A phenylalanine on one strand of the target, a PqqD family protein, sat where two loops of this nanobody met, beside a helical surface rich in acidic side chains. Every structure and outcome here was computed, and none rests on a binding measurement.

Target sequence: MVSDPATIYPIRSEHVTWKALDGESVLLHLETGVYFSLNETGTAAWELFDGATPLAAVGEAICARFNVSAEQVRQDLFELTQTLQEEGLVEIHEDPATPPGTDRS

Starting nanobody: QVQLVESGGGLVQPGGSLRLSCVASGFTWPYITRNDMGWFRQAPGKEREGLSLIEMELGAVTSYSDSVKGRFTISRDNAKNTVYLQMNSLKPEDTAVYYCVAIVSTKDISALYWGQGTQVTVSS

Modelled complex:
Amino acid sequence: MVSDPATIYPIRSEHVTWKALDGESVLLHLETGVYFSLNETGTAAWELFDGATPLAAVGEAICARFNVSAEQVRQDLFELTQTLQEEGLVEIHEDPATPPGTDRS
Amino acid sequence: QVQLVESGGGLVQPGGSLRLSCVASGFTWPYITRNDMGWFRQAPGKEREGLSLIEMELGAVTSYSDSVKGRFTISRDNAKNTVYLQMNSLKPEDTAVYYCVAIVSTKDISALYWGQGTQVTVSS
Repeated sequence: MVSDPATIYPIRSEHVTWKALDGESVLLHLETGVYFSLNETGTAAWELFDGATPLAAVGEAICARFNVSAEQVRQDLFELTQTLQEEGLVEIHEDPATPPGTDRS
Repeated sequence: QVQLVESGGGLVQPGGSLRLSCVASGFTWPYITRNDMGWFRQAPGKEREGLSLIEMELGAVTSYSDSVKGRFTISRDNAKNTVYLQMNSLKPEDTAVYYCVAIVSTKDISALYWGQGTQVTVSS
């Protein structure tokens, strides 16, 4: 993956249900039946995968919240996003999501 | 997509032995920090019972439930991405569907995968 983190927009899949508790979360993929769990950092990233927040901005938010180096966050987000996409938990778009009644490009 | 396929179940008399196999395929996770595989079983009318786990990546650390310790042995063949359960001194109460399980983790995310199960029946 050579995509620029400022130009990619992860969005949580419609086929995933999830719950957060105490900063961690459990995800269930409704089509495969597979359960996943996310730790605090993974949950914080997952909550920002709304299709409107570029991966670079997700990284900045994680860096500020958890007091970890920018390089470590970049690597961790790369690994997490790749896994989530491979398991069908997120989709990766190269433009931000457009809400109904709004036109952005 | 991860798939777990069990084999080796069947009908056996009390005191007999069976060897179950589980082949894992479709692991595409980058940067795995932990991969444990193992076995659960579910007898009719009972909750699923954990039997044994083995660490697949490093250490080969094993664990067993008290109900099977000394009679069952878990082992692995990493070249074949396979885990085995050697079951000796089988008893009628060992009758159950035996499920392979894989627990796969990276730094921030873990998943639990289940096989479809293989029936073991211990009966005269």

Numbering runs sequentially along each chain, with no antibody scheme. At the start, the binder's CDR3 paired backbone to backbone with target Tyr35, Ser37 and Asn39. CDR1 lay against the helix carrying target Glu79, Glu86 and Glu87, and both loops touched that phenylalanine, Phe36.

The first step combined D108V and A111V, and predicted binding was far weaker than for the start. Binder Asp108 had hydrogen-bonded to target Asn39, and Ala111 had rested on target Phe36. The variant could not be placed reliably. Lost polar bonding or crowding by a branched side chain could each have been responsible.

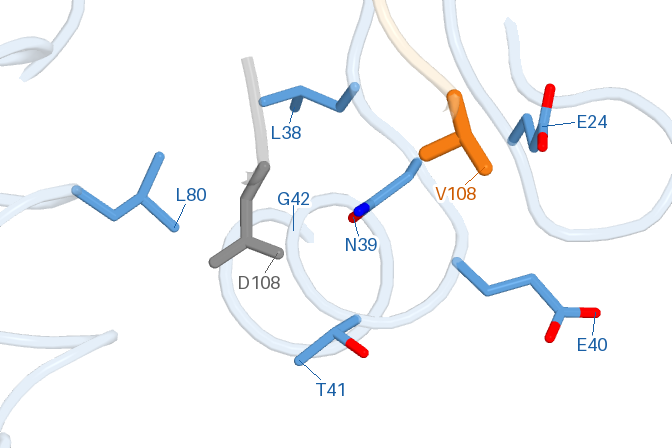
D108V overlaid on the earlier pose near target Asn39 and Thr41, with the old side chain gray, the new one orange and target residues blue. Only one of the repeated predictions is pictured each time, with dashes for its possible hydrogen bonds; a bond that most other predictions lack is treated as absent in the text.

Y31H likely left complex formation unaffected. In CDR1, tyrosine had leaned on target Phe78 and Glu79. Histidine gave up Phe78 but added a hydrogen bond to Glu79, plausibly an even trade. The start remained the best design so far.

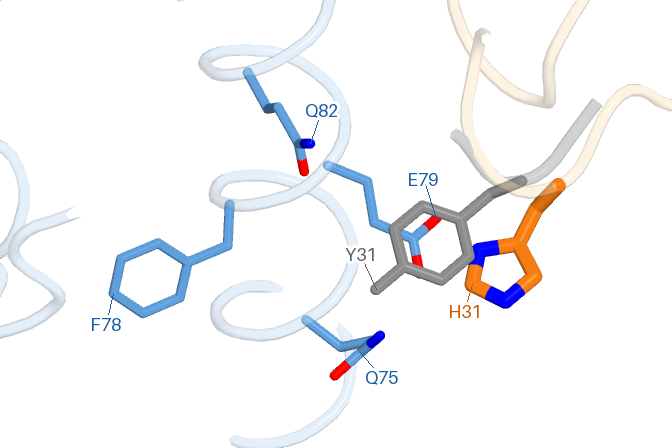
Y31H beside target Phe78 and Glu79.

With P30Y, modelled binding held steady. The CDR1 proline had only grazed target Gln82 and Thr83, whereas tyrosine lay against Gln82 and Glu86. Binder Tyr31 meanwhile lost contact with target Phe78, which may have offset any gain.

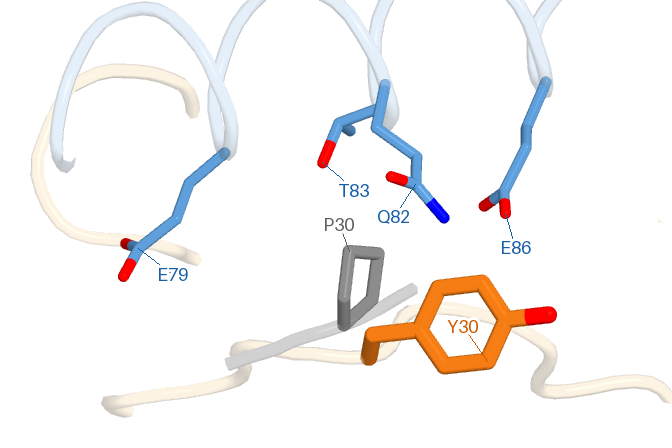
P30Y near target Gln82, Thr83 and Glu86.

Predicted affinity for the I109S variant went down sharply. This CDR3 isoleucine had nestled among target Phe36, Leu38, Leu80 and Thr83, and with serine no dependable pose emerged. A small polar group probably could not fill that largely hydrophobic pocket.

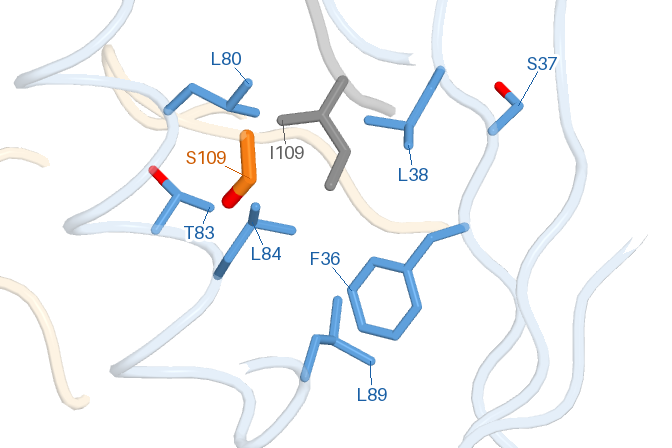
I109S overlaid on the earlier pose among target Phe36, Leu38, Leu80 and Thr83.

Against the best design so far, S110M gave weaker predicted binding. Binder Ser110 had made a backbone hydrogen bond with target Ser37, and the variant's placement was uncertain. Methionine has the same backbone groups, so that contact did not explain the loss.

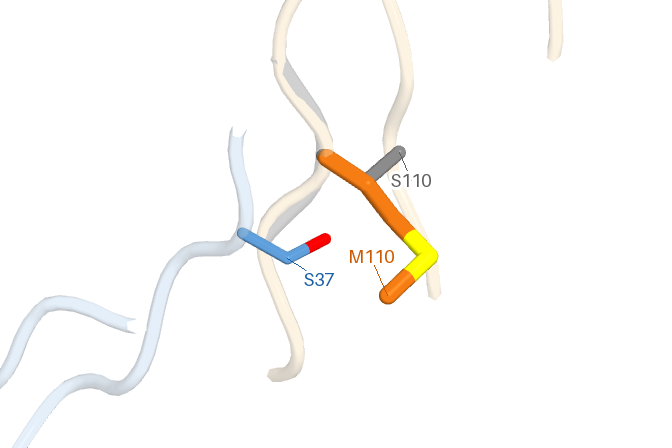
S110M opposite target Ser37.

Together, K107R and S110R likely made no real difference to complex formation. Binder Arg107 kept the lysine's backbone hydrogen bond to target Asn39 and salt bridge to Asp76, and added a bridge to Glu79. Binder Arg110 still paired with target Ser37, so a long side chain could fit there. Elsewhere, binder Tyr31 lost target Phe78. Neither change was kept.

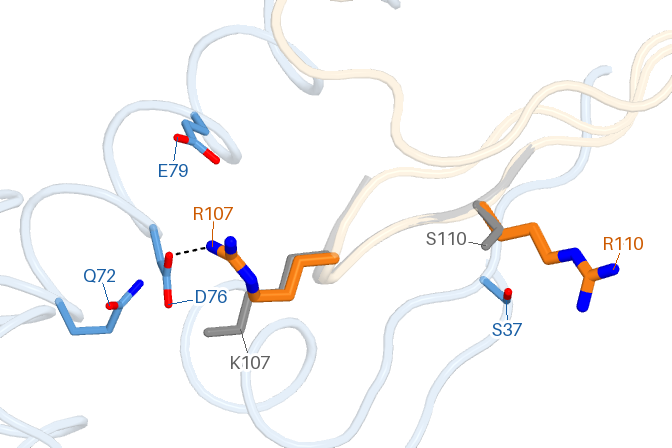
K107R and S110R with target Ser37, Asp76 and Glu79.

With I109D and L112V, computed binding weakened greatly, and no convincing complex formed. Binder Leu112 had paired with target Tyr35 through its backbone, which valine could in principle also do. Burying a charged aspartate in the isoleucine's pocket seemed the likelier cause, though the changes were not separated.

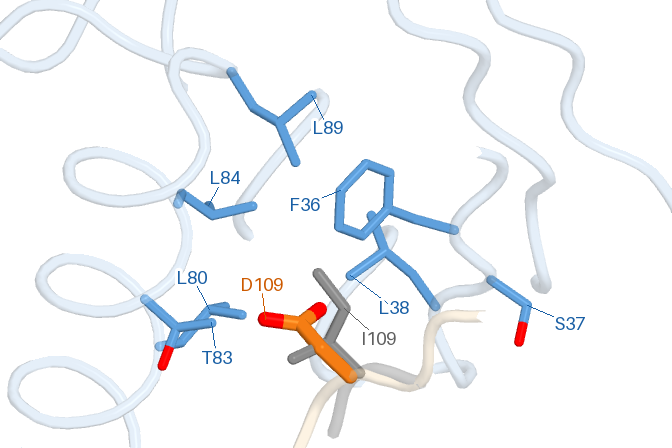
I109D overlaid on the earlier pose among target Phe36, Leu38 and Leu80.

Predicted affinity for the variant with W29L and I109M stayed about the same. Binder Leu29 retained the tryptophan's packing against target Thr83 and Glu87, but lost Phe36 and the hydrogen bond to Glu87. Binder Met109 still touched target Phe36, Leu38 and Thr83, exchanging Leu80 for Leu84, while binder Tyr31 lost target Phe78. The pocket apparently accepted another sizeable hydrophobic residue, at least in this pairing.

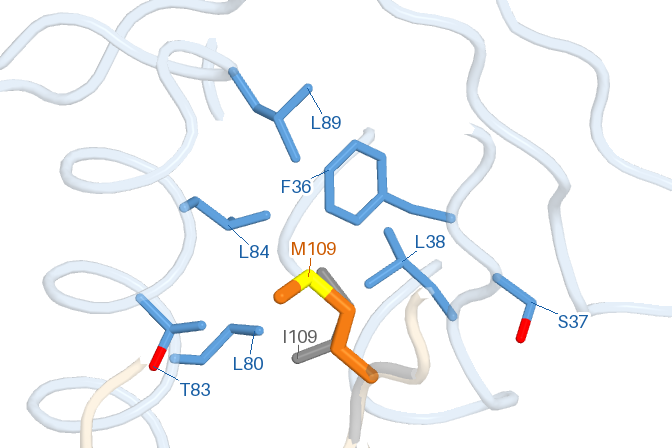
I109M among target Phe36, Leu38, Thr83 and Leu84.

Y31R was predicted to be equivalent to the best design so far. Arginine formed a salt bridge with target Glu79 and dropped the tyrosine's contact with Phe78. Like histidine, it suggested that binder position 31 could meet this helix in several ways.

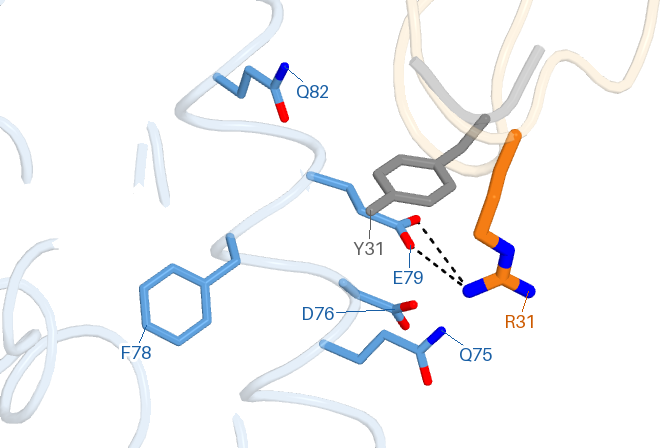
Y31R near target Phe78, Glu79 and Gln82.

I109S with L112N likely disfavored complex formation strongly. Neither the pocket contacts nor the backbone pairing with target Tyr35 could be assigned with confidence. Serine at binder position 109 had done similar damage alone, so the asparagine's effect could not be judged.

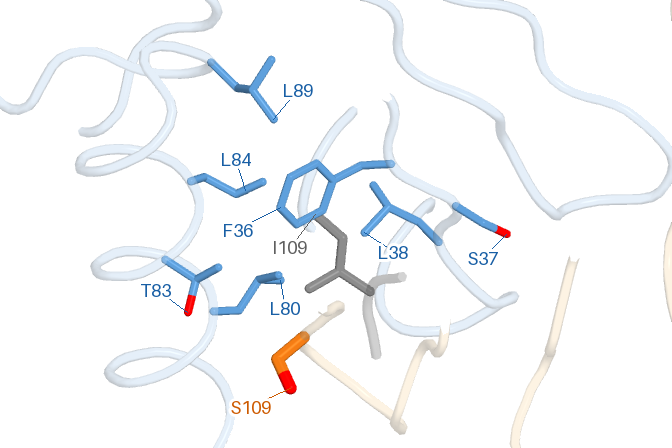
I109S with target Phe36, Leu38, Leu80 and Leu84.

With I109S and S110L, expected binding weakened markedly. The model gave no trustworthy arrangement to replace the old contacts with the pocket and target Ser37. A leucine next door evidently did not make up for the missing isoleucine, perhaps because neighboring side chains in an extended chain point opposite ways.

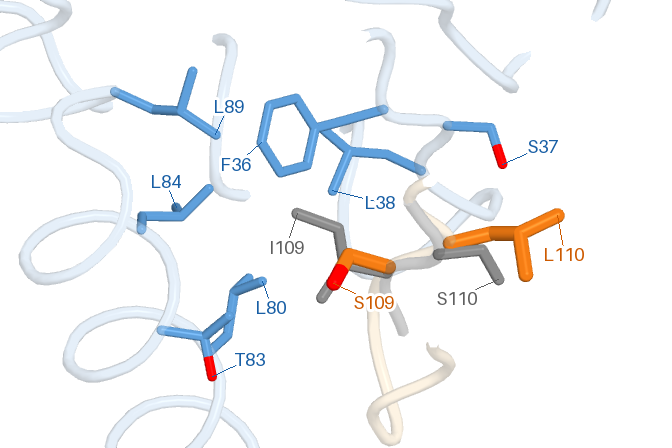
I109S and S110L overlaid on the earlier pose beside target Phe36, Ser37 and Leu38.

Predicted affinity for the variant with N35V and D108N went up, making it the best design so far. Binder position 35, in CDR1, had no steady target contact before or after. Binder Asn108 preserved the hydrogen bonds and packing with target Asn39 while removing a negative charge close to target Asp76. Relief of that repulsion was a plausible reason, although N35V may have contributed indirectly. Both changes were carried forward.

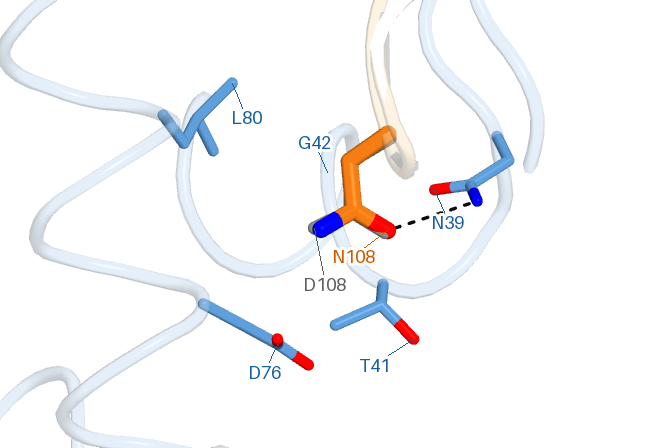
D108N near target Asn39 and Asp76.

Compared with that design, A111H was predicted to bind far more weakly. The binder's alanine had sat against target Phe36, between residues making backbone bonds, and the histidine variant had no reliable placement. Its ring was probably too bulky for so close an approach.

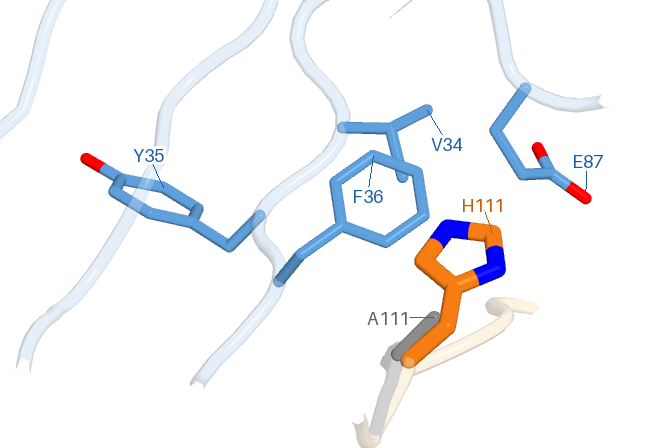
A111H beside target Val34, Tyr35 and Phe36.

P30H plus I109Q likely disfavored complex formation by a wide margin. Binder Pro30 had touched target Gln82 and Ile109 had filled the pocket, but the variant's pose was unresolved. Glutamine is close to methionine in size, so polarity at 109 was a reasonable suspect, though the histidine could not be ruled out.

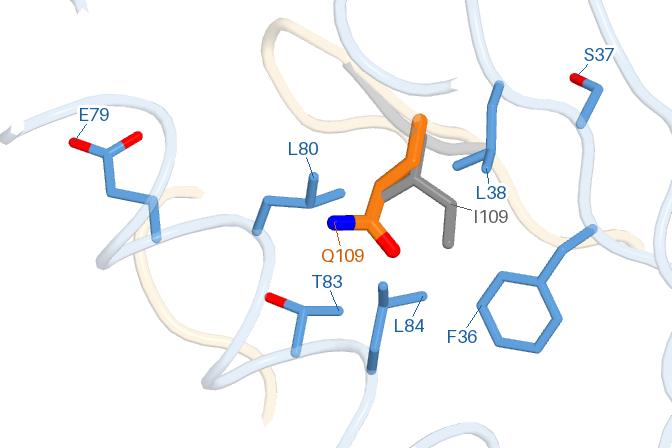
I109Q among target Phe36, Leu38, Leu80 and Thr83.

With I103L and A111G, modelled binding held steady, and neither was kept. Position 103 in CDR3 made no consistent target contact either way. Glycine only brushed target Tyr35 and Phe36, where alanine had packed against the latter. Staying small seemed to matter more at binder position 111 than that packing did.

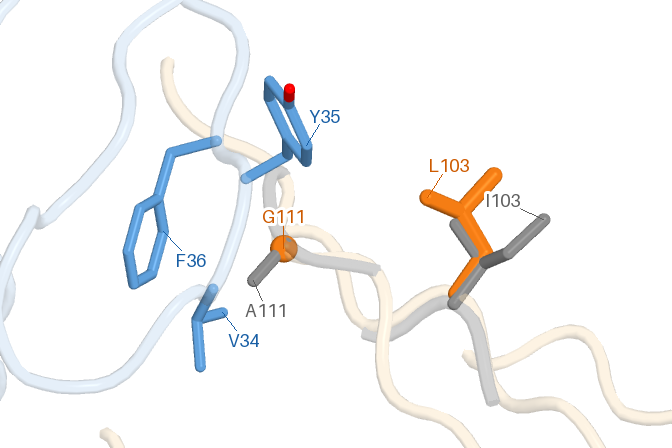
A111G and I103L, shown with target Val34, Tyr35 and Phe36.

Predicted affinity for the L112R variant rose, and the change was carried forward. Arginine made the same backbone hydrogen bond to target Tyr35 as leucine, so the contacts left the gain unexplained. Longer-range attraction to an acidic target was one possibility.

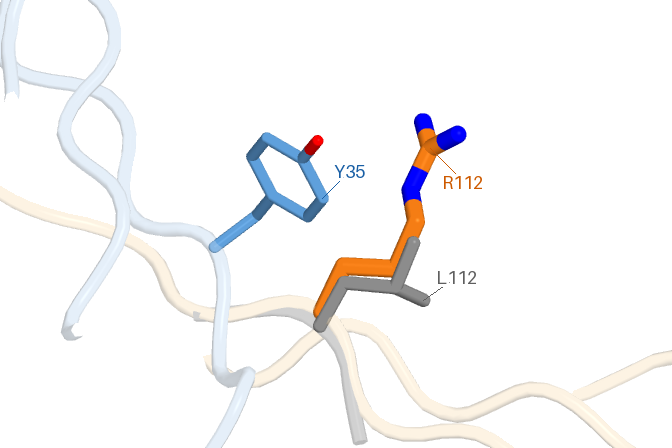
L112R opposite target Tyr35.

N108H with Y113W gave weaker computed binding than the best design so far. Binder His108 kept its bonds to target Asn39, touched Thr41 and Asp76, and hydrogen-bonded to Asp76. Binder Trp113 kept the tyrosine's contact with target Val34 and added Glu87. The extra contacts did not account for the decline, though either larger ring might have carried a cost in strain or desolvation.

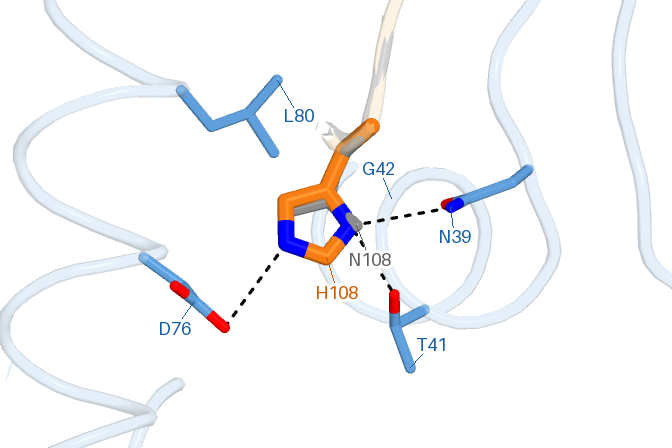
N108H near target Asn39, Thr41 and Asp76.

P30K likely favored complex formation, and it was kept. The binder's proline had skimmed target Gln82 and Glu86, and lysine only grazed Gln82. No new salt bridge appeared, so any benefit from positive charge near the acidic helix remained an inference.

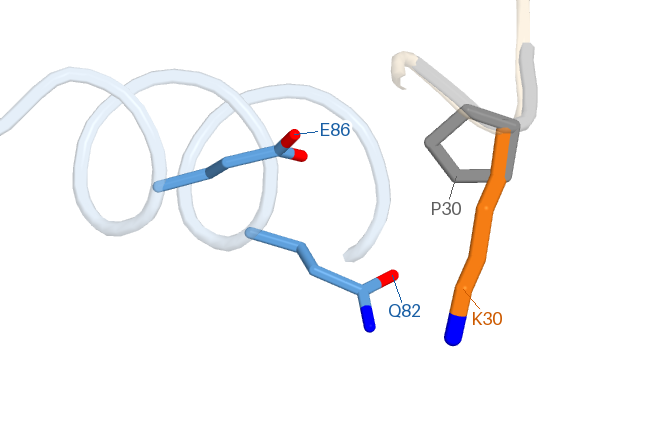
P30K near target Gln82 and Glu86.

The best design overall carried P30K, N35V, D108N and L112R. Its predicted binding was far better than the start's, and its interface was modelled with confidence.

Final nanobody: QVQLVESGGGLVQPGGSLRLSCVASGFTWKYITRVDMGWFRQAPGKEREGLSLIEMELGAVTSYSDSVKGRFTISRDNAKNTVYLQMNSLKPEDTAVYYCVAIVSTKNISARYWGQGTQVTVSS

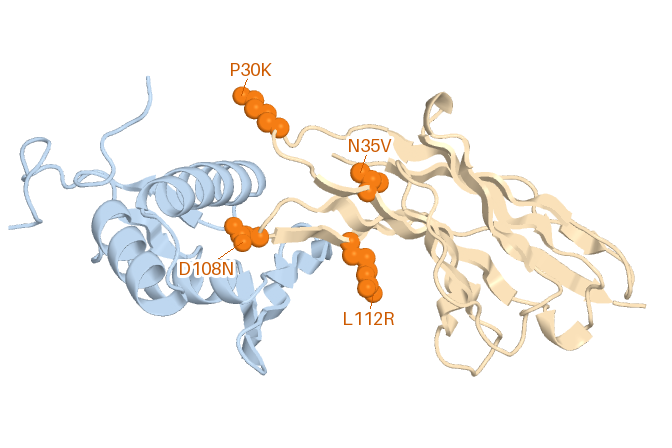
The whole final complex, with the target pale blue, the binder pale orange and the side chains that differ from the start as orange spheres.

For this target, the predictions favored a CDR3 whose backbone at 108, 110 and 112 paired with target Asn39, Ser37 and Tyr35. Binder position 109 needed a sizeable hydrophobic side chain, isoleucine or possibly methionine, for the pocket beside target Phe36, and binder position 111 needed a small one. Around that core, the best binder had neutral asparagine at 108, a basic residue at 107 facing target Asp76, and positive charge at its own positions 30 and 112. Binder Thr28, Trp29 and Tyr31 held the target helix, with some tolerance for substitution at 29 and 31, while binder Tyr113 covered target Val34.

The predictions argued against a polar or charged residue at binder position 109, bulk at 111, methionine at 110, and histidine at 108 combined with tryptophan at 113. Less directly, they also disfavored an acidic side chain next to target Asp76.